The target is the chromophore lyase CpcT/CpeT from Chitinophagaceae bacterium.

Target sequence: MKKGIFGVLFMLLAGIAFGQQKSAKDLGLLKQFMTGSFDNAEQSASDSSFSLLKMQVRQVWTKRKDGYWLYAEQTNTADLNKPVFQHMFHIYVQDDSTLICQEFEFKEPSLYIGWWANPNRFDSVKFSALSNRLGCEVYLRKDPLGQFIGATDGNECISTMKGASYSTTEFLVAKTKMNFWEKGLNSDGVQVWGLFW

Starting minibinder sequence: MSGGRRFIVFERISEREVANDLAKVFLWNVKEAGLKLNREELQREFRKFIRDFLRKNEGDKDLEDKIDRYSRRFDEYLDEQE

Folding the sequences together gives this model.
């Protein structure tokens, strides 16, 4: 009788601990998959509609306890001094099944060019150097193949570039590759920038 | 159904290609600092740079072997720039 009650409570506590451990392991795996050096050379070689791009992603602010912070720098040429894209990503656990990738822009992005090669330099950078892209969070879930798949929520990510009203982003993040599709849409839901079908 | 999506597909690059990119950033930093380093000095300073990068990004396992590989690639990179 006592042993049965104790066993049930132990199983409940073990289940809670397992869920928290799983979410923390999944977040660590997502960080590992997103971090590194990448290009789209195979895609660009087989499809001339894709420019040759490089992406450098490195963890920064490694002492923070609120998830992982990743500096991302993308170039569309061999010239690493002219980034097309510079963002800070904050990845964290939302709940037992969902991870969030929150996107920040830099107020003065030219200051940080090439800092992927010296990511500790970000230790001197304050959070106030960032602008939050509210509504642009990507909601990721781990699929049965162990990949992370997700997207932004509806039309919540405001974008005014090239006549858009909002943007959407879709991510697939795997051990050896990282796919994304970002596009801008007008108020009628017609795509006005990004990769077209 | 899903064949209609057009993703940018990023794949991990080789250690050789990472070393090339690090060589470019390193040499750009030397130039921007106004430093005039001869080849021996470039090689020595690159080893310091790459040691710091590798230790912080990949940890201490096989660190000396990795430094040697990246430094040899840097040497080759310098030859290719003429």
């Amino acid at each position: 009788m006592k042993k049965g009650i104790f066993g049930v409570l132990f199983m409940l506590l073990a289940g809670i601990a397992f869920g928290q451990q799983k979410s923390a392991k999944d977040l660590g795996l997502l960080k590992q998959f997103m971090t590194g050096s990448f290009d789209n050379a195979e895609q660009s070689a087989s499809d001339s509609s894709f420019s040759l791009l490089k992406m450098q992603v490195r963890q920064v602010w490694t002492k923070r306890k609120d998830g992982y912070w990743l500096y991302a720098e993308q170039t569309n040429t061999a010239d690493l001094n002219k980034p097309v894209f510079q963002h800070m990503f904050h990845i964290y656990v939302q709940d037992d099944s969902t991870l969030i990738c929150q996107e920040f822009e830099f107020k003065e992005p030219s200051l940080y060019i090439g800092w992927w090669a010296n990511p500790n330099r970000f230790d001197s950078v304050k959070f106030s150097a960032l602008s939050n892209r509210l509504g642009c969070e990507v909601y990721l879930r781990k699929d049965p193949l162990g990949q992370f798949i997700g997207a932004t929520d509806g039309n919540e990510c405001i974008s005014t570039m090239k006549g858009a009203s909002y943007s959407t982003t879709e991510f697939l993040v795997a051990k050896t590759k990282m796919n994304f599709w970002e596009k801008g849409l007008n108020s009628d839901g017609v795509q006005v920038w990004g990769l077209f079908w | 159904m899903s064949g209609g999506r057009r993703f940018i597909v990023f794949e991990r690059i080789s250690e050789r290609e990472v070393a090339n990119d690090l060589a470019k950033v390193f040499l750009w930093n030397v130039k921007e600092a106004g430093l005039k380093l001869n080849r021996e000095e470039l090689q020595r300073e690159f080893r310091k740079f790459i040691r710091d990068f590798l230790r912080k990004n990949e940890g201490d396992k096989d660190l000396e072997d990795k430094i040697d590989r990246y430094s040899r690639r840097f040497d080759e990179y310098l030859d290719e720039q003429e």

All structures and binding outcomes described here were predicted by computation, not measured.

## Trial 1: E11R and L22V

The binder replacements E11R and L22V weakened the modelled interaction, so the starting design remained the baseline, the best design so far. On the binder's strand, R11 kept the backbone hydrogen bond to target D39 and turned a like-charge approach to target E42 into a salt bridge. In the first helix, the shorter V22 still touched target W116 but no longer reached A117. Binder I8 also lost target F50. The lost packing may have outweighed the improved charge pairing.

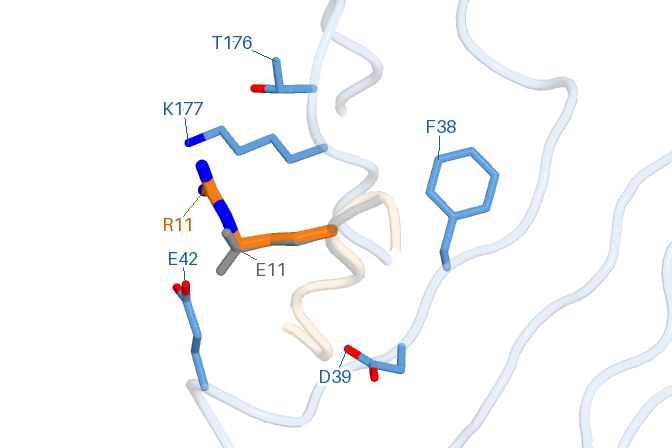
E11R near target D39 and E42, with the old side chain gray, the new one orange and target residues blue. Dashes in these pictures mark polar contacts in a single prediction; the text goes by what most predictions agree on, which may be fewer bonds.

## Trial 2: R6P and E11Y

With R6P and E11Y, the modelled interaction was about as strong as before, and neither was kept. In the binder's opening loop, R6 had formed a salt bridge with target D47, hydrogen-bonded to S49 and the F196 backbone, and touched F50, F196 and W197. Proline lay against target W181 and W197 instead. Y11 removed the charge near target E42 and packed against K177. Gains and losses may have balanced.

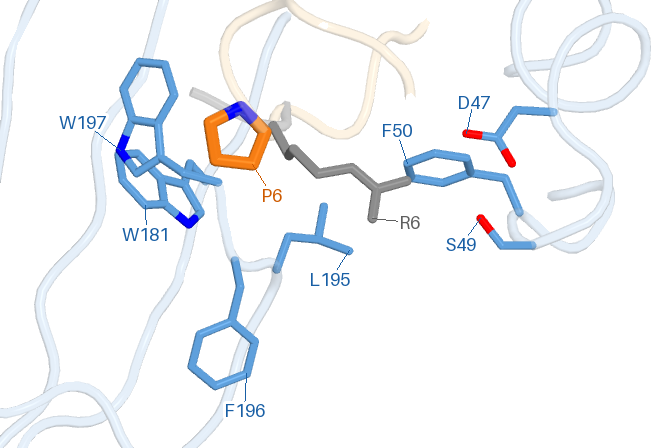
R6P with target D47, S49, W181 and W197.

## Trial 3: I8Y and L22Y

Introducing I8Y and L22Y made the modelled interaction weaker, and the baseline stood. Y8 retained the strand's backbone hydrogen bond to target F180 and contacts with F50, L53 and L195, but stopped packing against F180. Y22 added a hydrogen bond to target R58 while staying on W116 and A117. Binder R6 lost its salt bridge and F7 lost some packing, suggesting that the bulky ring at position 8 disturbed its neighbours.

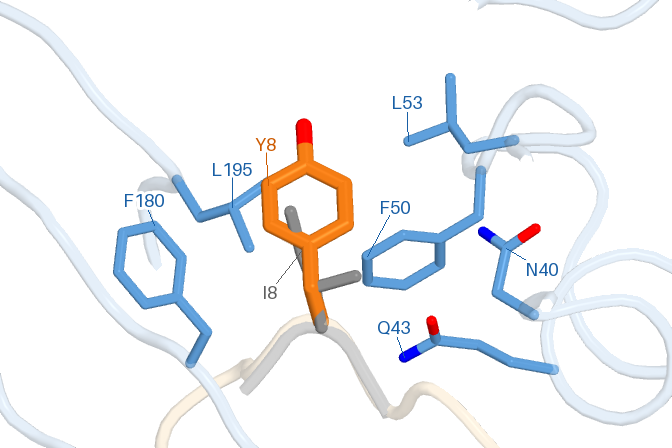
I8Y among target F50, L53, F180 and L195.

## Trial 4: R6V and D21M

The pair R6V and D21M gave a weaker modelled interaction and was dropped. Like proline, V6 gave up arginine's polar contacts and rested on target W181 and W197. In the first helix, D21 had made a salt bridge with target K54 and a hydrogen bond to Q56. Methionine touched both without those bonds and lost target L80. Removing polar contacts at both sites may have cost too much.

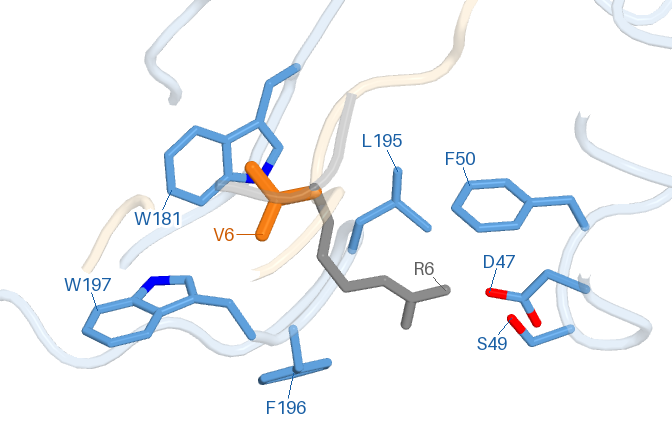
R6V beside target D47, S49, W181 and W197.

## Trial 5: R5K and E11T

R5K and E11T left the modelled interaction essentially unchanged and were not carried forward. Lysine reproduced the loop arginine's salt bridge with target E170 and its packing on E170 and W181. T11 kept the backbone bond to target D39 while removing the negative charge near E42, which suggested that this repulsion was a minor burden.

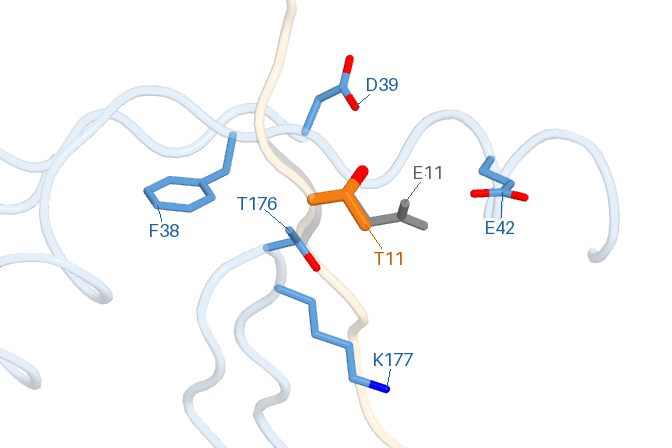
E11T near target D39 and E42.

## Trial 6: I8A and D21E

After I8A and D21E, the modelled interaction held level, as did the baseline. Alanine kept its backbone bond and packing with target F180 but lost F50, L53 and L195. E21 still touched target K54 and W116, without aspartate's salt bridge or hydrogen bond, while binder W28 gained a hydrogen bond to target N81. Neither the larger side chain at position 8 nor the polar bonds at 21 appeared indispensable.

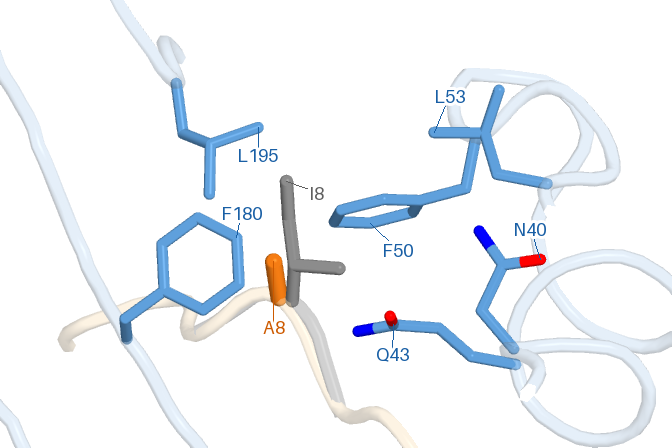
I8A with target F50, L53, F180 and L195.

## Trial 7: F7W and K56Y

F7W and K56Y strengthened the modelled interaction, and this design became the baseline. Just before the binder's strand, W7 kept the backbone bond to target Q43 and packing on E170, N179 and F180, and reached F171 and L172 in place of W181. In the second helix, K56 had touched only target N120, whereas tyrosine also covered T62 and P119. Both larger rings plausibly buried more surface, though their contributions could not be separated.

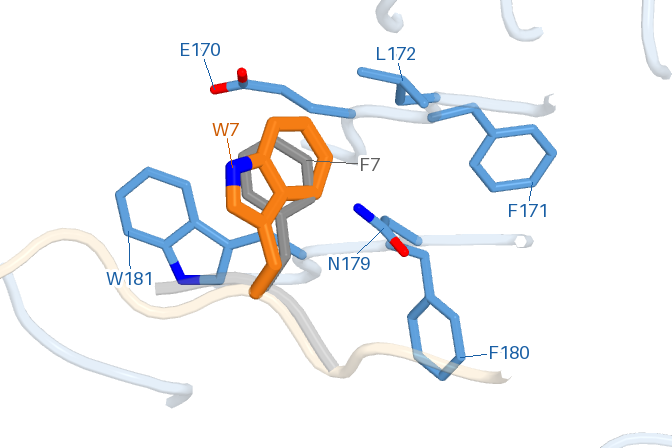
F7W against target E170, F171, L172, N179 and F180.

## Trial 8: R5L and F10Y

No clear change in the modelled interaction followed R5L and F10Y, so both were set aside. R5 only grazed target W197 in this baseline, and leucine made no stable contact. Within the strand, Y10 stayed against target F38, D39, L53, M55, M178 and F180, added K54, and hydrogen-bonded to Q74 where phenylalanine had packed. The site accommodated a hydroxyl, whose new bond may only have repaid the cost of shedding water.

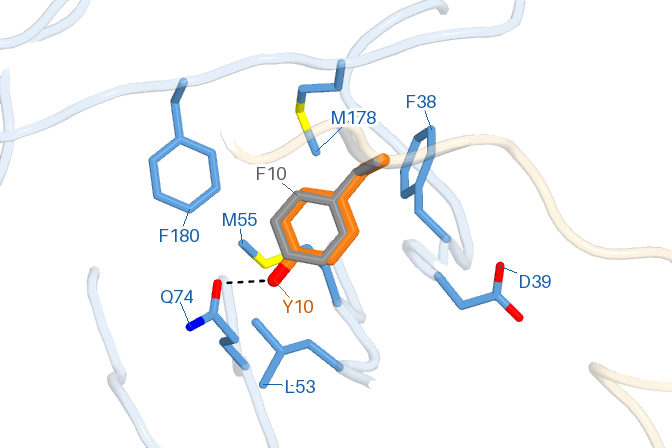
F10Y among target F38, L53, M55, Q74, M178 and F180.

## Trial 9: I8V and D21L

The modelled interaction weakened with I8V and D21L, and neither was retained. V8 kept the backbone bond to target F180 and touched F196 instead of L195. L21 lost the links to target K54 and only brushed Q56, L80 and W116. Alanine had been tolerated at position 8, making position 21 the likelier cause. Methionine and leucine there both appeared in weaker designs and glutamate did not, hinting that an acidic residue suited the surroundings of target K54 even without a salt bridge.

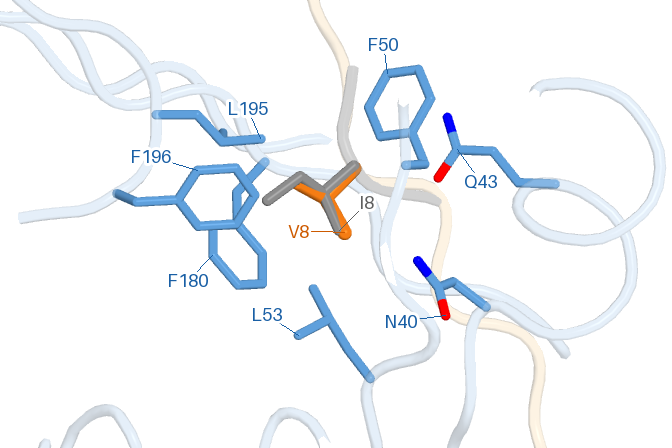
I8V near target F180, L195 and F196.

## Trial 10: R6P and N29Q

Combining R6P with N29Q produced a stronger modelled interaction, and both joined the baseline. Proline surrendered the polar bonds to target D47 and S49 and settled against W181, L195, F196 and W197, a nonpolar surface suited to its ring. In the first helix, N29 had scarcely reached target N118, but the longer glutamine hydrogen-bonded to it. Binder V25 and W28 also gained target G114 and I113, respectively. R6P had brought no gain in trial 2, so the difference could have come from Q29, the intervening replacements or their combination with proline.

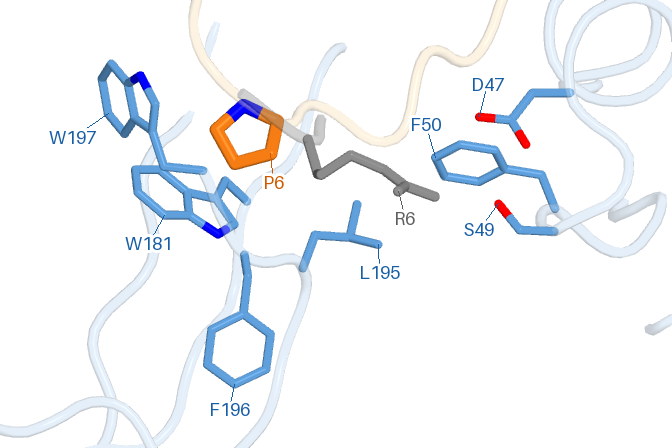
R6P with target D47, S49, W181, L195, F196 and W197.

## Trial 11: E11Y and L78M

E11Y and L78M made no appreciable difference to the modelled interaction and were left out. Y11 again kept the backbone bond to target D39 and packed against K177, a contact that seemed to add little. Position 78, in the binder's third helix, had no lasting target contact as leucine or methionine.

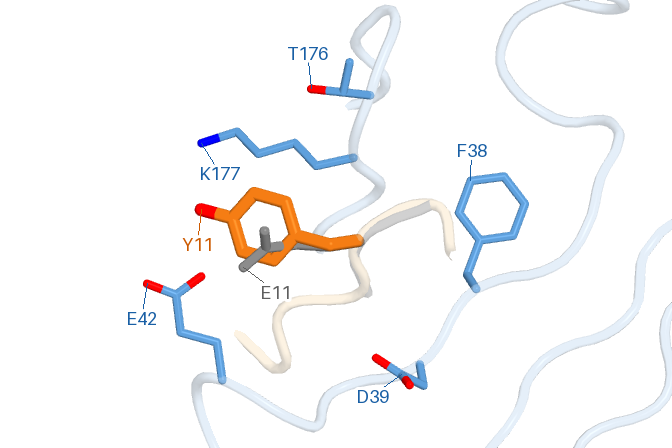
E11Y beside target D39, E42 and K177.

## Trial 12: E11Y and R12K

Pairing E11Y with R12K kept the modelled interaction at about the same strength, so the baseline stayed. Y11 behaved as before. At the end of the strand, R12 had hydrogen-bonded to the backbone of target Q32, F33, T35 and K175. Lysine kept the bonds to Q32 and T35, the packing on F38 and T176, and the backbone pairing with T176. A long, positive hydrogen-bond donor may have been sufficient.

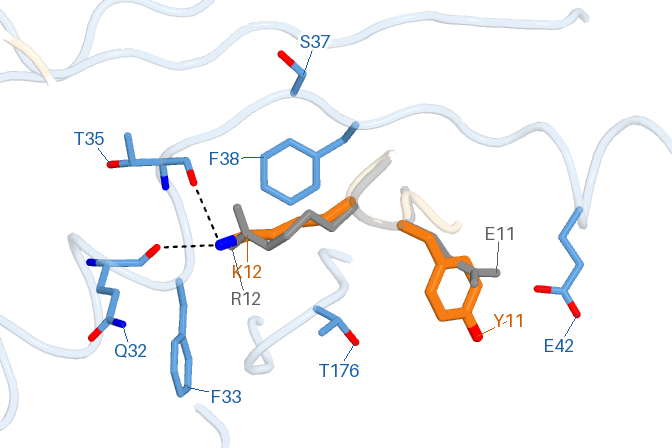
R12K and E11Y with target Q32, F33, T35, F38, E42 and T176.

## Trial 13: R5K and R12K

The modelled interaction was similarly strong with R5K and R12K, and neither was adopted. In this baseline R5 formed a salt bridge with target E170 and touched W181 and W197, all of which lysine preserved. K12 again lost the bonds to target F33 and K175, while binder G4 gained a backbone hydrogen bond to target W197. Lysine appeared to be an adequate substitute at both positions.

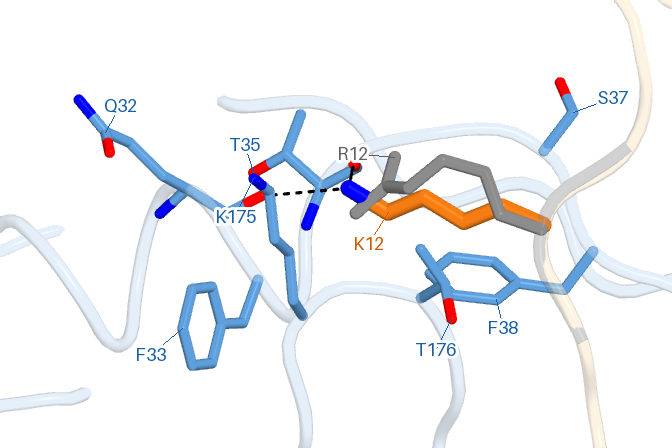
R12K near target Q32, F33, T35, K175 and T176.

## Trial 14: E11Y and K24Q

E11Y with K24Q neither strengthened nor weakened the modelled interaction noticeably, leaving the baseline in place. Y11 returned to target K177. In the first helix, Q24 kept lysine's packing against target L80 and added a hydrogen bond to its backbone. Binder D21 gained L80 too, while F10 lost target Q74, so these small shifts may have cancelled.

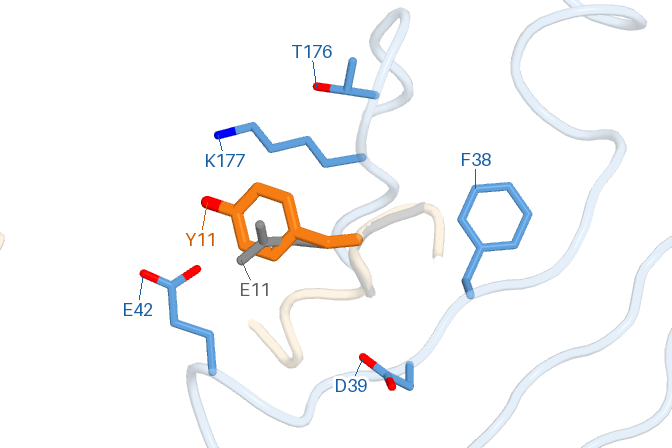
E11Y alongside target D39, E42 and K177.

## Trial 15: R12K and K24Q

For R12K and K24Q, the modelled interaction stayed roughly level, and the pair was not kept. K12 repeated its reduced bonding pattern. Q24 hydrogen-bonded to the backbone of target A78 and L80, and binder D21 and V25 gained packing on L80. The contacts did not explain why these additions brought no gain.

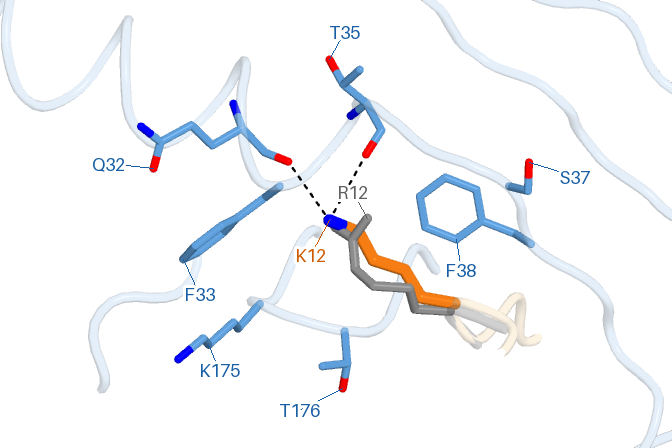
R12K with target Q32, F33, T35, F38, K175 and T176.

## The final design and what the target wants

The best design came from trial 10 and carried R6P, F7W, N29Q and K56Y. Its modelled interaction was stronger than that of the start, and its interface was predicted with confidence.

Final sequence: MSGGRPWIVFERISEREVANDLAKVFLWQVKEAGLKLNREELQREFRKFIRDFLRYNEGDKDLEDKIDRYSRRFDEYLDEQE

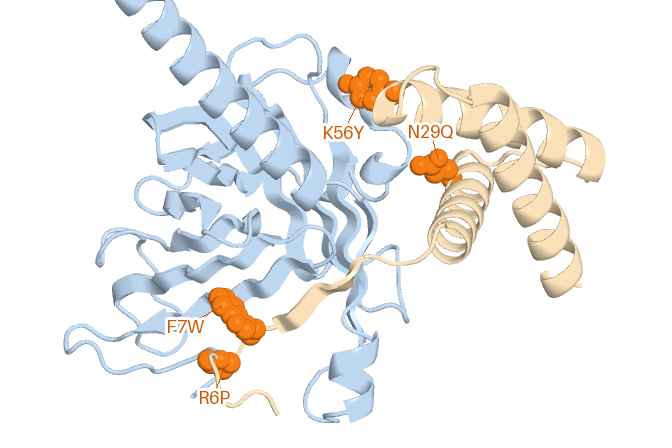
The final complex, with the target pale blue, the binder pale orange and side chains that differ from the start as orange spheres.

The predictions favored a binder whose positions 8 to 13 paired through their backbone with target F180, M178 and T176 on one side and D39 and S37 on the other. Position 10 held an aromatic ring, phenylalanine or tyrosine, against target F38, L53, M55 and F180. Position 12 accepted arginine or lysine to bond with the target backbone around Q32 and T35. Position 11 tolerated glutamate, threonine or tyrosine, with no evident reward for removing its charge.

Before the strand, the favored design placed proline at 6 against target W181 and L195 to W197, and tryptophan at 7 against E170 to L172. Its helices covered target W116 and A117 with nonpolar L22, V25, F49 and F53. Q29 bonded to target N118, while Y56 packed on T62, P119 and N120 and bonded to D123 and the W61 backbone. These replacements gained in pairs, so they are best carried over together.

The predictions also favored keeping an acidic residue at binder position 21, near target K54, and leucine at 22. Hydrophobic replacements at 21, valine or tyrosine at 8 or 22, valine at 6 and arginine at 11 appeared only in designs with weaker modelled interactions. They are reasonable to avoid, although none was tested alone.